Designing a minibinder for an Actinomycetota metallopeptidase family protein

The target is a metallopeptidase family protein from Actinomycetota: MRTEEFEEVIDRVLSELPPWVASLMDNVLIVAMDSPSPEDHKDAGREELLGEYVGVSLPDRAADYWGVLPDEIRLYRLAHLDLGLSRPETEEEIRRTLLHELGHYLGFSERRLHQLGWD

The starting binder has 76 residues: RQYNFTREEAARLLARMIREDDDVPPGAGPAELDTPEGRERARMLKRAYQALDSEEREEVFLALLAQMERRARRRR

Predicted structure:
Amino acid sequence: MRTEEFEEVIDRVLSELPPWVASLMDNVLIVAMDSPSPEDHKDAGREELLGEYVGVSLPDRAADYWGVLPDEIRLYRLAHLDLGLSRPETEEEIRRTLLHELGHYLGFSERRLHQLGWD
Amino acid sequence: RQYNFTREEAARLLARMIREDDDVPPGAGPAELDTPEGRERARMLKRAYQALDSEEREEVFLALLAQMERRARRRR
């Protein structure tokens, strides 16, 4: 799956979001990346991240949020390819990754997302 | 311009929006954000979501996931 195809899957998932969710999404970018930035991930561990949320979740935003750089939902292409899945299964994993990171934006911890079965 | 919801008011508003948006076609939403009415709706919904407690936010997230599953099945 090439970068353009990976981005098309992301766009398709975003187009499926209900309007009320789109109304909640403010100051957040959806970014397709090949891999995590080495500068942001110094820890040992060779575990591949499928995605990452960087920012202040919606419930935690205070009145002084104004002027803050956009939050990012990052989706990592090479990690998805390394799963070794079929094309339809890879597309479903991209969908699950996006919804998982959206969960962080909506105020859910990694532990809570795991408890809900969205890990 | 400012909205002050009780938890119960916020939960009812979001439940209603979730039901009303269940039948909206994919891609129909963002264009409305470029109008004064759309920006006002977005402010209202953001305030309602912020008024929820953690259990109510969980119900909203599960409702989102269910909506996404129903929309995906229609394409399959």

The site is mostly helical. One stretch of the target runs from Val13 to Asn27 and includes Pro19, Trp20 and Ser23, flanked by acidic Glu16 and Asp26. Target Leu58, Pro59, Leu99, Leu106, Phe108, Leu116 and Trp118 add a broad hydrophobic surface. All structures and effects on binding described here are computed, not measured.

How would binding shift if the binder took on Leu45 to Phe? It is predicted to weaken. Leu45, in the binder's third helix, rests against target Trp20. The larger ring also reaches target Ser23 and Leu24, but binder Arg41 loses its hydrogen bond to Ser23. The extra bulk may disturb the local fit, and Leu45 stays.

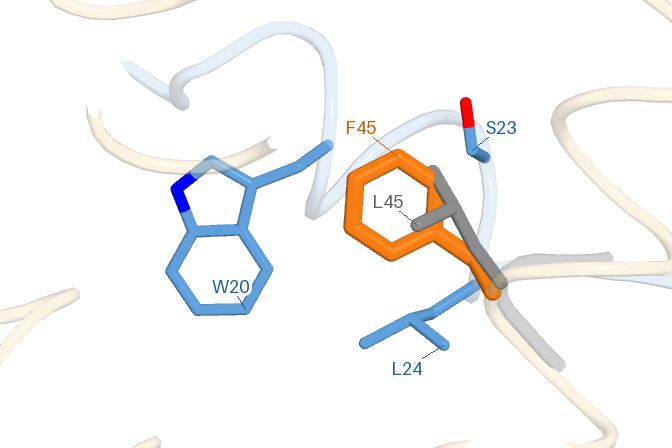
Binder Leu45 to Phe, with the old side chain gray, the new one orange, and target Trp20, Ser23 and Leu24 blue. The close-ups each come from a single predicted structure, whose polar contacts are dashed; some don't hold up in repeat predictions, and the text doesn't count them.

Is the design with Leu14 to Met and Val24 to Ala a weaker or stronger partner? Stronger, by prediction. In the binder's first helix, Leu14 has no consistent target contact, whereas flexible Met14 reaches target Trp20. Loop residue 24 touches target Pro19 before and after, while binder Leu64 loses target Pro18. This comparison cannot divide the credit, and both substitutions are carried forward.

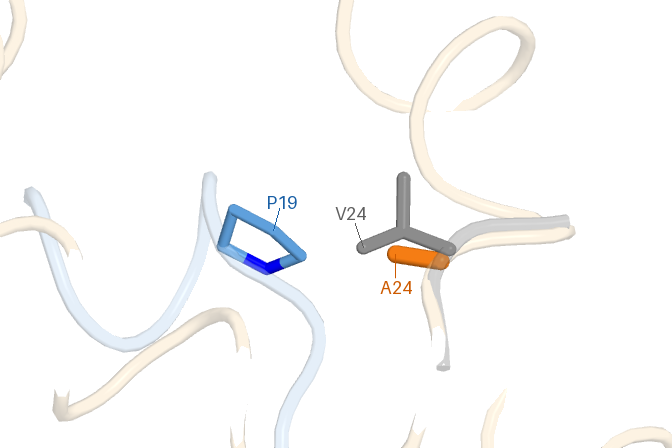
Binder Val24 to Ala beside target Pro19.

Can Glu69 to Trp go in without a loss of binding? Yes, predicted binding holds about steady. Both side chains, in the binder's fourth helix, only graze target Arg95, so the large ring seems to find little to cover. Elsewhere, binder Arg75 comes near the like charge of Arg95, and binder Glu58 loses target Leu116. The best design so far keeps Glu69.

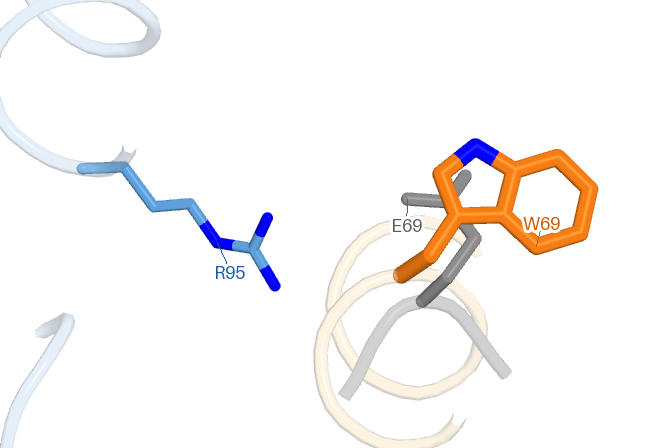
Binder Glu69 to Trp beside target Arg95.

What would Leu45 to Tyr do to binding? It is expected to weaken it. Tyrosine keeps the contact with target Trp20 and adds Ser23, but hydrogen bonds disappear between binder Arg41 and target Ser23 and between binder Gln50 and the backbone of target Arg61. Both aromatic replacements fare worse, suggesting a space better sized for leucine, which stays.

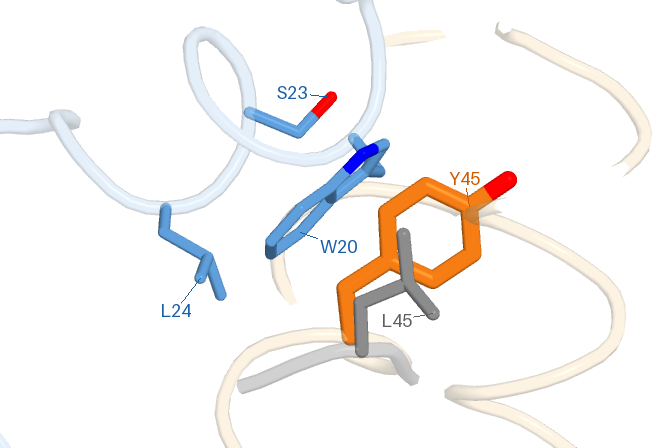
Binder Leu45 to Tyr with target Trp20, Ser23 and Leu24.

Does Arg57 to Ile make a weaker or stronger partner? Weaker, as modelled. Arg57, in the binder's fourth helix, lies against target Pro59. Isoleucine holds that contact and adds target Phe108, but binder Lys46 and Gln50 stop packing against target Leu58. Those losses may outweigh the new hydrophobic contact. Arg57 is retained.

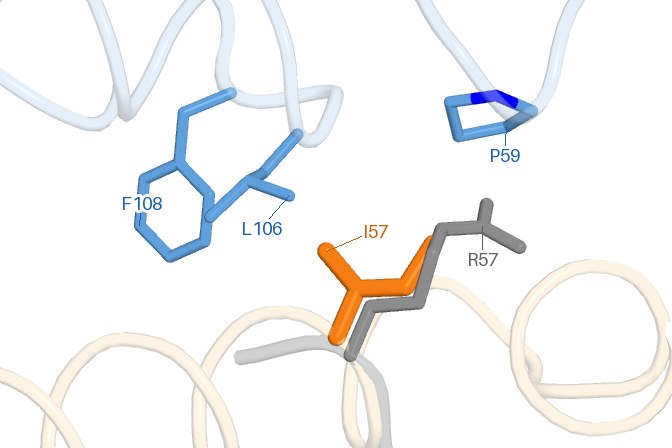
Binder Arg57 to Ile with target Pro59, Leu106 and Phe108.

Can the binder take Ile18 to Leu at no cost? No, computed binding drops. Either side chain meets target Trp20 from the first helix. Binder Met17, Leu62 and Leu64 even gain contacts, although the hydrogen bond from binder Arg41 to target Ser23 goes. The contacts do not clearly explain this result, and Ile18 stays.

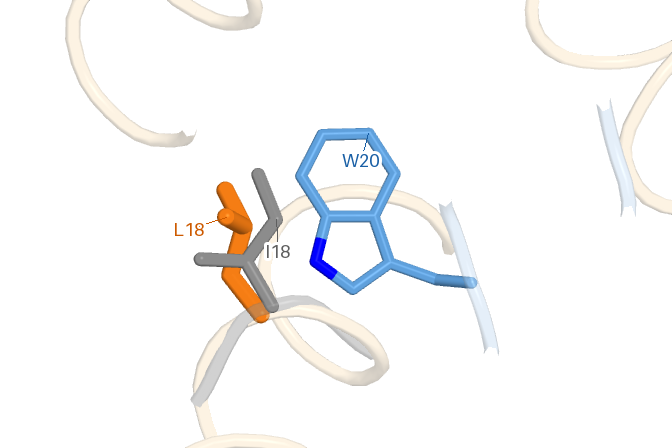
Binder Ile18 to Leu beside target Trp20.

How would binding respond to Arg75 to Tyr? It is predicted to strengthen. Arg75, at the end of the binder's fourth helix, forms a salt bridge with target Glu16, which tyrosine only brushes. Neighboring binder Arg76 gains a salt bridge with target Glu92, though it also approaches positive Arg95. The tail may sit more comfortably, but these mixed changes leave the cause uncertain. Tyr75 joins the best design so far.

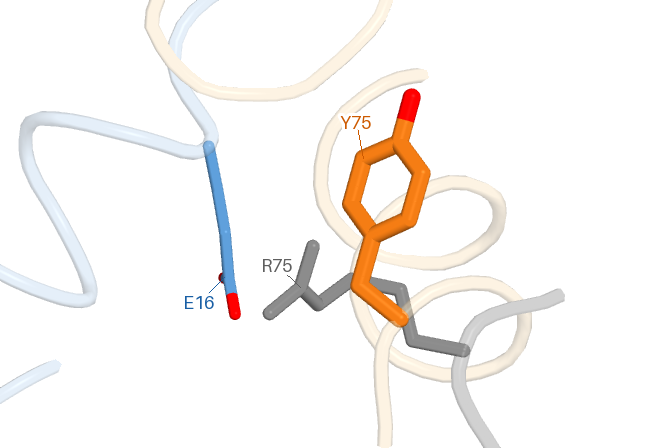
Binder Arg75 to Tyr beside target Glu16.

Is the Pro30 to Leu design a weaker or stronger partner? Stronger, as computed. Pro30, in the binder's second helix, hardly reaches target Ala22, whereas leucine settles against target Leu14, plausibly burying more hydrophobic surface. At target Asp26, binder Ala42 gains a contact and binder Lys46 trades its salt bridge for a hydrogen bond to the backbone. Leu30 is carried forward.

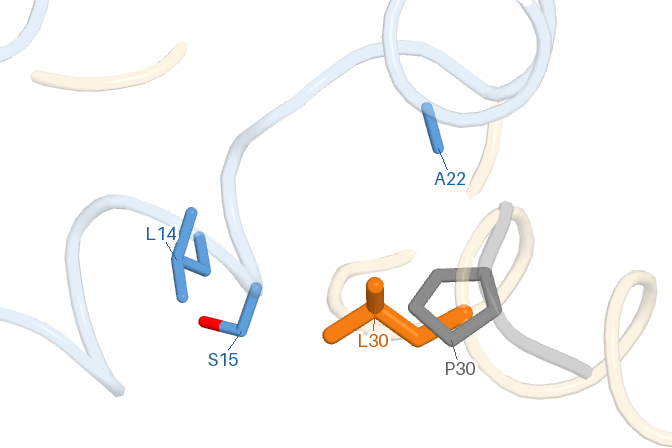
Binder Pro30 to Leu with target Leu14, Ser15 and Ala22.

Can Phe61 to Gln be made without sacrificing binding? No, predicted binding falls sharply. From the binder's fourth helix, Phe61 nestles among target Gly103, Leu106, Phe108, Leu113 and Leu116. Glutamine touches Phe108 and hydrogen bonds to the backbone of Leu106, but gives up the rest. A polar amide is probably a poor filling for this hydrophobic pocket. Phe61 stays.

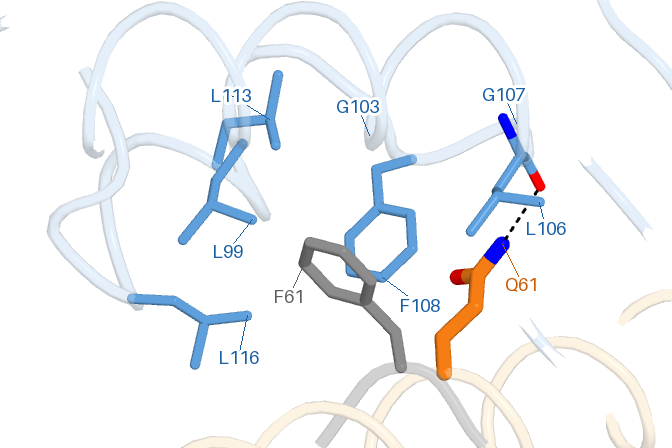
Binder Phe61 to Gln with target Gly103, Leu106, Phe108, Leu113 and Leu116.

How would binding change with Leu65 to Phe? It is expected to weaken greatly. Both residues contact target Leu99 and Trp118 from the binder's fourth helix. Adjacent binder Leu64 loses target Leu102, and binder Lys46 returns to its salt bridge with target Asp26. The rigid ring may crowd this spot, though the contacts alone do not account for so large a drop. Leu65 is kept.

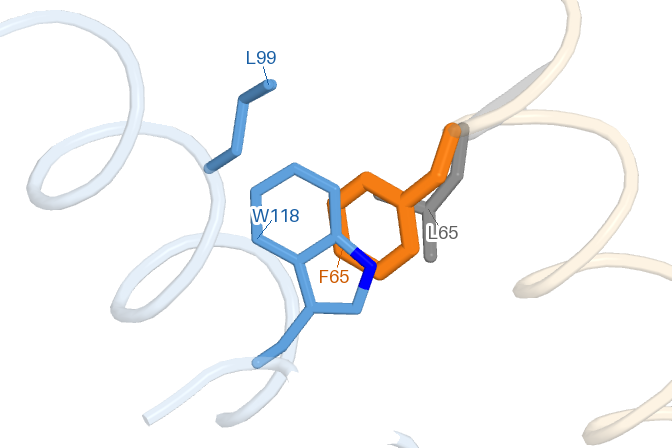
Binder Leu65 to Phe with target Leu99 and Trp118.

Do Ala24 to Arg and Arg71 to Ser together give a weaker or stronger partner? Much weaker, by prediction. Binder residue 24 still touches target Pro19. In the fourth helix, Arg71 lies against target Pro18 and hydrogen bonds to the backbone of Glu16, while short serine makes no lasting contact. Binder Leu30 also shifts from target Leu14 to Ala22. Lost reach at 71 and added bulk at 24 could each matter, and neither substitution is kept.

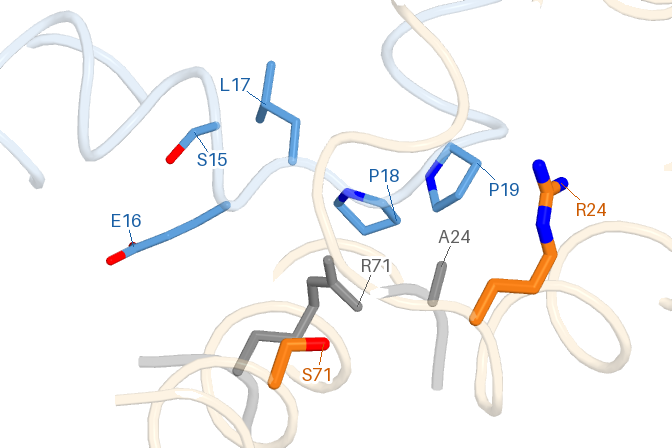
Binder Arg71 to Ser and Ala24 to Arg with target Ser15 through Pro19.

Can Asp21 to Ser and Gln67 to Met be combined without harming binding? No, modelled binding drops steeply. Asp21, in the binder's first helix, touches target Pro19 and Trp20 and hydrogen bonds to the Trp20 backbone; serine keeps only Pro19. Gln67, in the fourth helix, touches target Pro18 and also hydrogen bonds to Trp20; methionine touches both without that bond. Stripping Trp20 of these polar partners is a plausible cause, though neither substitution is tested alone. Both are dropped.

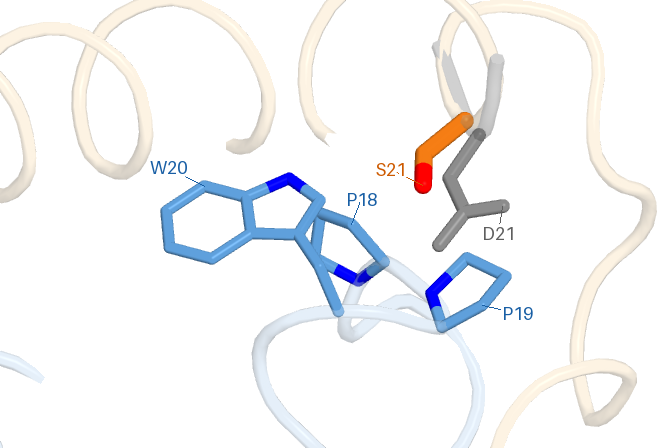
Binder Asp21 to Ser with target Pro18, Pro19 and Trp20.

What happens to binding with Arg39 to Met and Ala42 to Val? It is predicted to weaken. In the binder's third helix, Arg39 skims target Asp26, and methionine has no regular contact. Valine, like Ala42, meets target Ser23 and Asp26, while binder Lys46 loses target Leu24. Removing a positive charge near Asp26 or crowding position 42 could be responsible. The best design so far is unchanged.

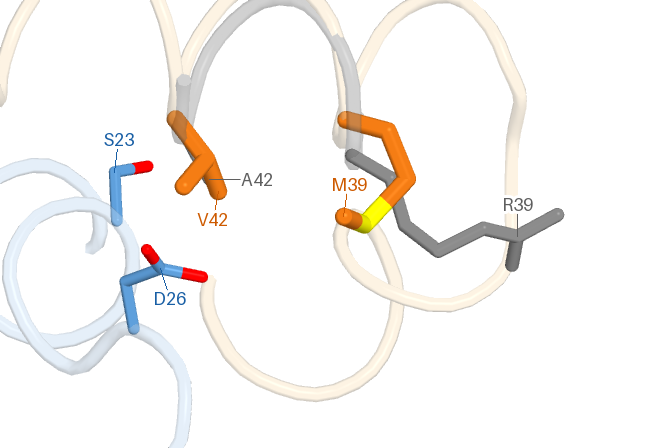
Binder Ala42 to Val and Arg39 to Met with target Ser23 and Asp26.

Is the Tyr49 to Met design a weaker or stronger partner? Weaker, as computed. Tyr49, in the binder's third helix, spans target Leu24, Leu58, Pro59 and Leu106 and hydrogen bonds to the Leu106 backbone. Methionine retains only Leu24 and Leu58, and binder Phe61 loses Leu106 too. Hydrophobic character alone seems unable to replace the ring and its hydroxyl, so Tyr49 stays.

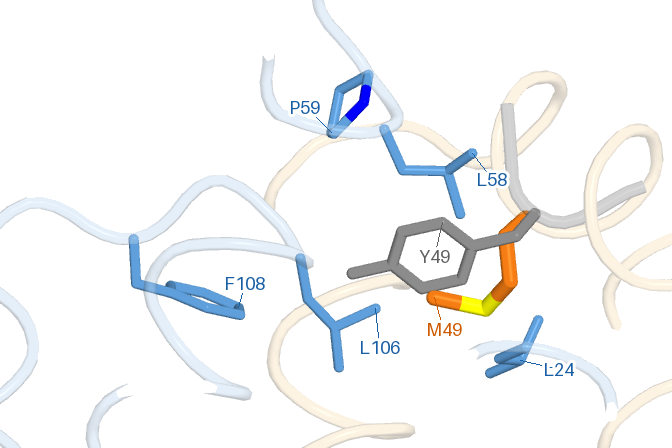
Binder Tyr49 to Met with target Leu24, Leu58, Pro59, Leu106 and Phe108.

Can Ala24 to Val go in without a loss of binding? No, binding is expected to drop. Restoring the starting loop residue preserves contact with target Pro19, but binder Tyr75 loses target Glu16. Because position 24 changes alone here, the result suggests that alanine contributed to the earlier gain alongside Met14, perhaps because a small side chain fits better against Pro19. Ala24 remains.

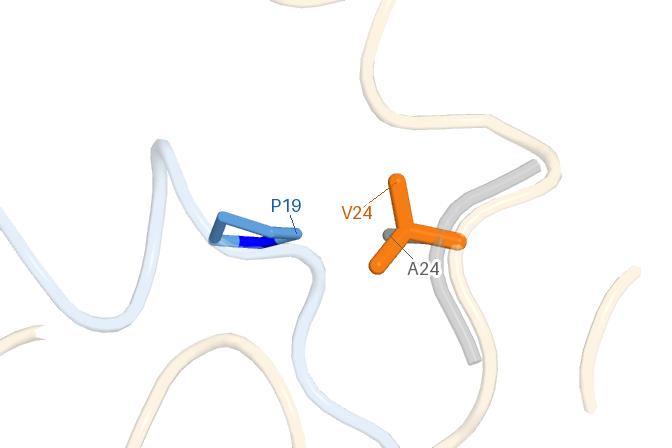
Binder Ala24 to Val beside target Pro19.

How would binding shift with Tyr49 to Glu? It is predicted to weaken greatly. Of tyrosine's target partners, glutamate keeps only Leu24, losing Leu58, Pro59 and Leu106 along with the hydrogen bond. It also brings a charge to a hydrophobic patch, which may explain why it fares worse than methionine. Tyr49 is again retained.

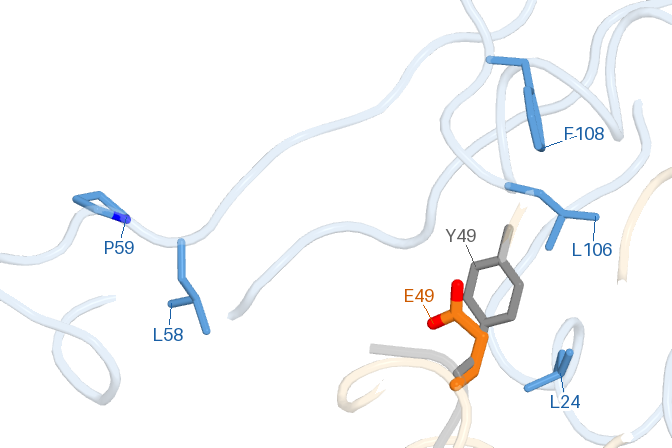
Binder Tyr49 to Glu with target Leu24, Leu58, Pro59, Leu106 and Phe108.

Does Gly27 to Ser make a weaker or stronger partner? Weaker, as modelled. The backbone of Gly27, in a binder loop, hydrogen bonds to that of target Ser15, whereas serine makes only glancing contact. Glycine may permit a loop shape that serine disfavors. New polar contacts from binder Arg41, Lys46 and Gln50 apparently do not compensate, and Gly27 stays.

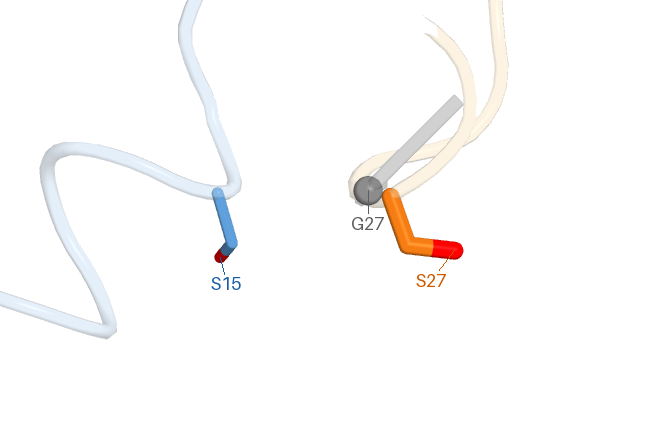
Binder Gly27 to Ser beside target Ser15.

The best design overall carries Leu14 to Met, Val24 to Ala, Pro30 to Leu and Arg75 to Tyr. It is predicted to bind far better than the start, with a confidently modelled interface.

Its sequence is: RQYNFTREEAARLMARMIREDDDAPPGAGLAELDTPEGRERARMLKRAYQALDSEEREEVFLALLAQMERRARRYR

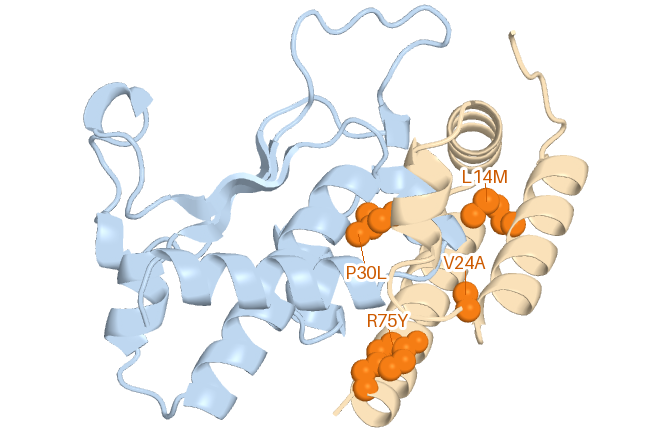
The final complex, with the target pale blue, the binder pale orange and side chains that differ from the start as orange spheres.

For this target, the predictions favor a closely fitted hydrophobic center on the binder: Phe61 in the pocket around target Leu106 and Phe108, Tyr49 offering both a ring and a hydrogen bond, and Leu65 against target Leu99 and Trp118. Around target Trp20, they favor binder Ile18 and Leu45. Paired substitutions also point, less certainly, to Met14 and to hydrogen bonds from Asp21, Gln67 and Arg71. At the edges, they favor small Ala24, flexible Gly27, hydrophobic Leu30 and aromatic Tyr75. They argue against aromatic rings at binder positions 45 and 65, polar or charged replacements for the rings at 49 and 61, and isoleucine in place of Arg57.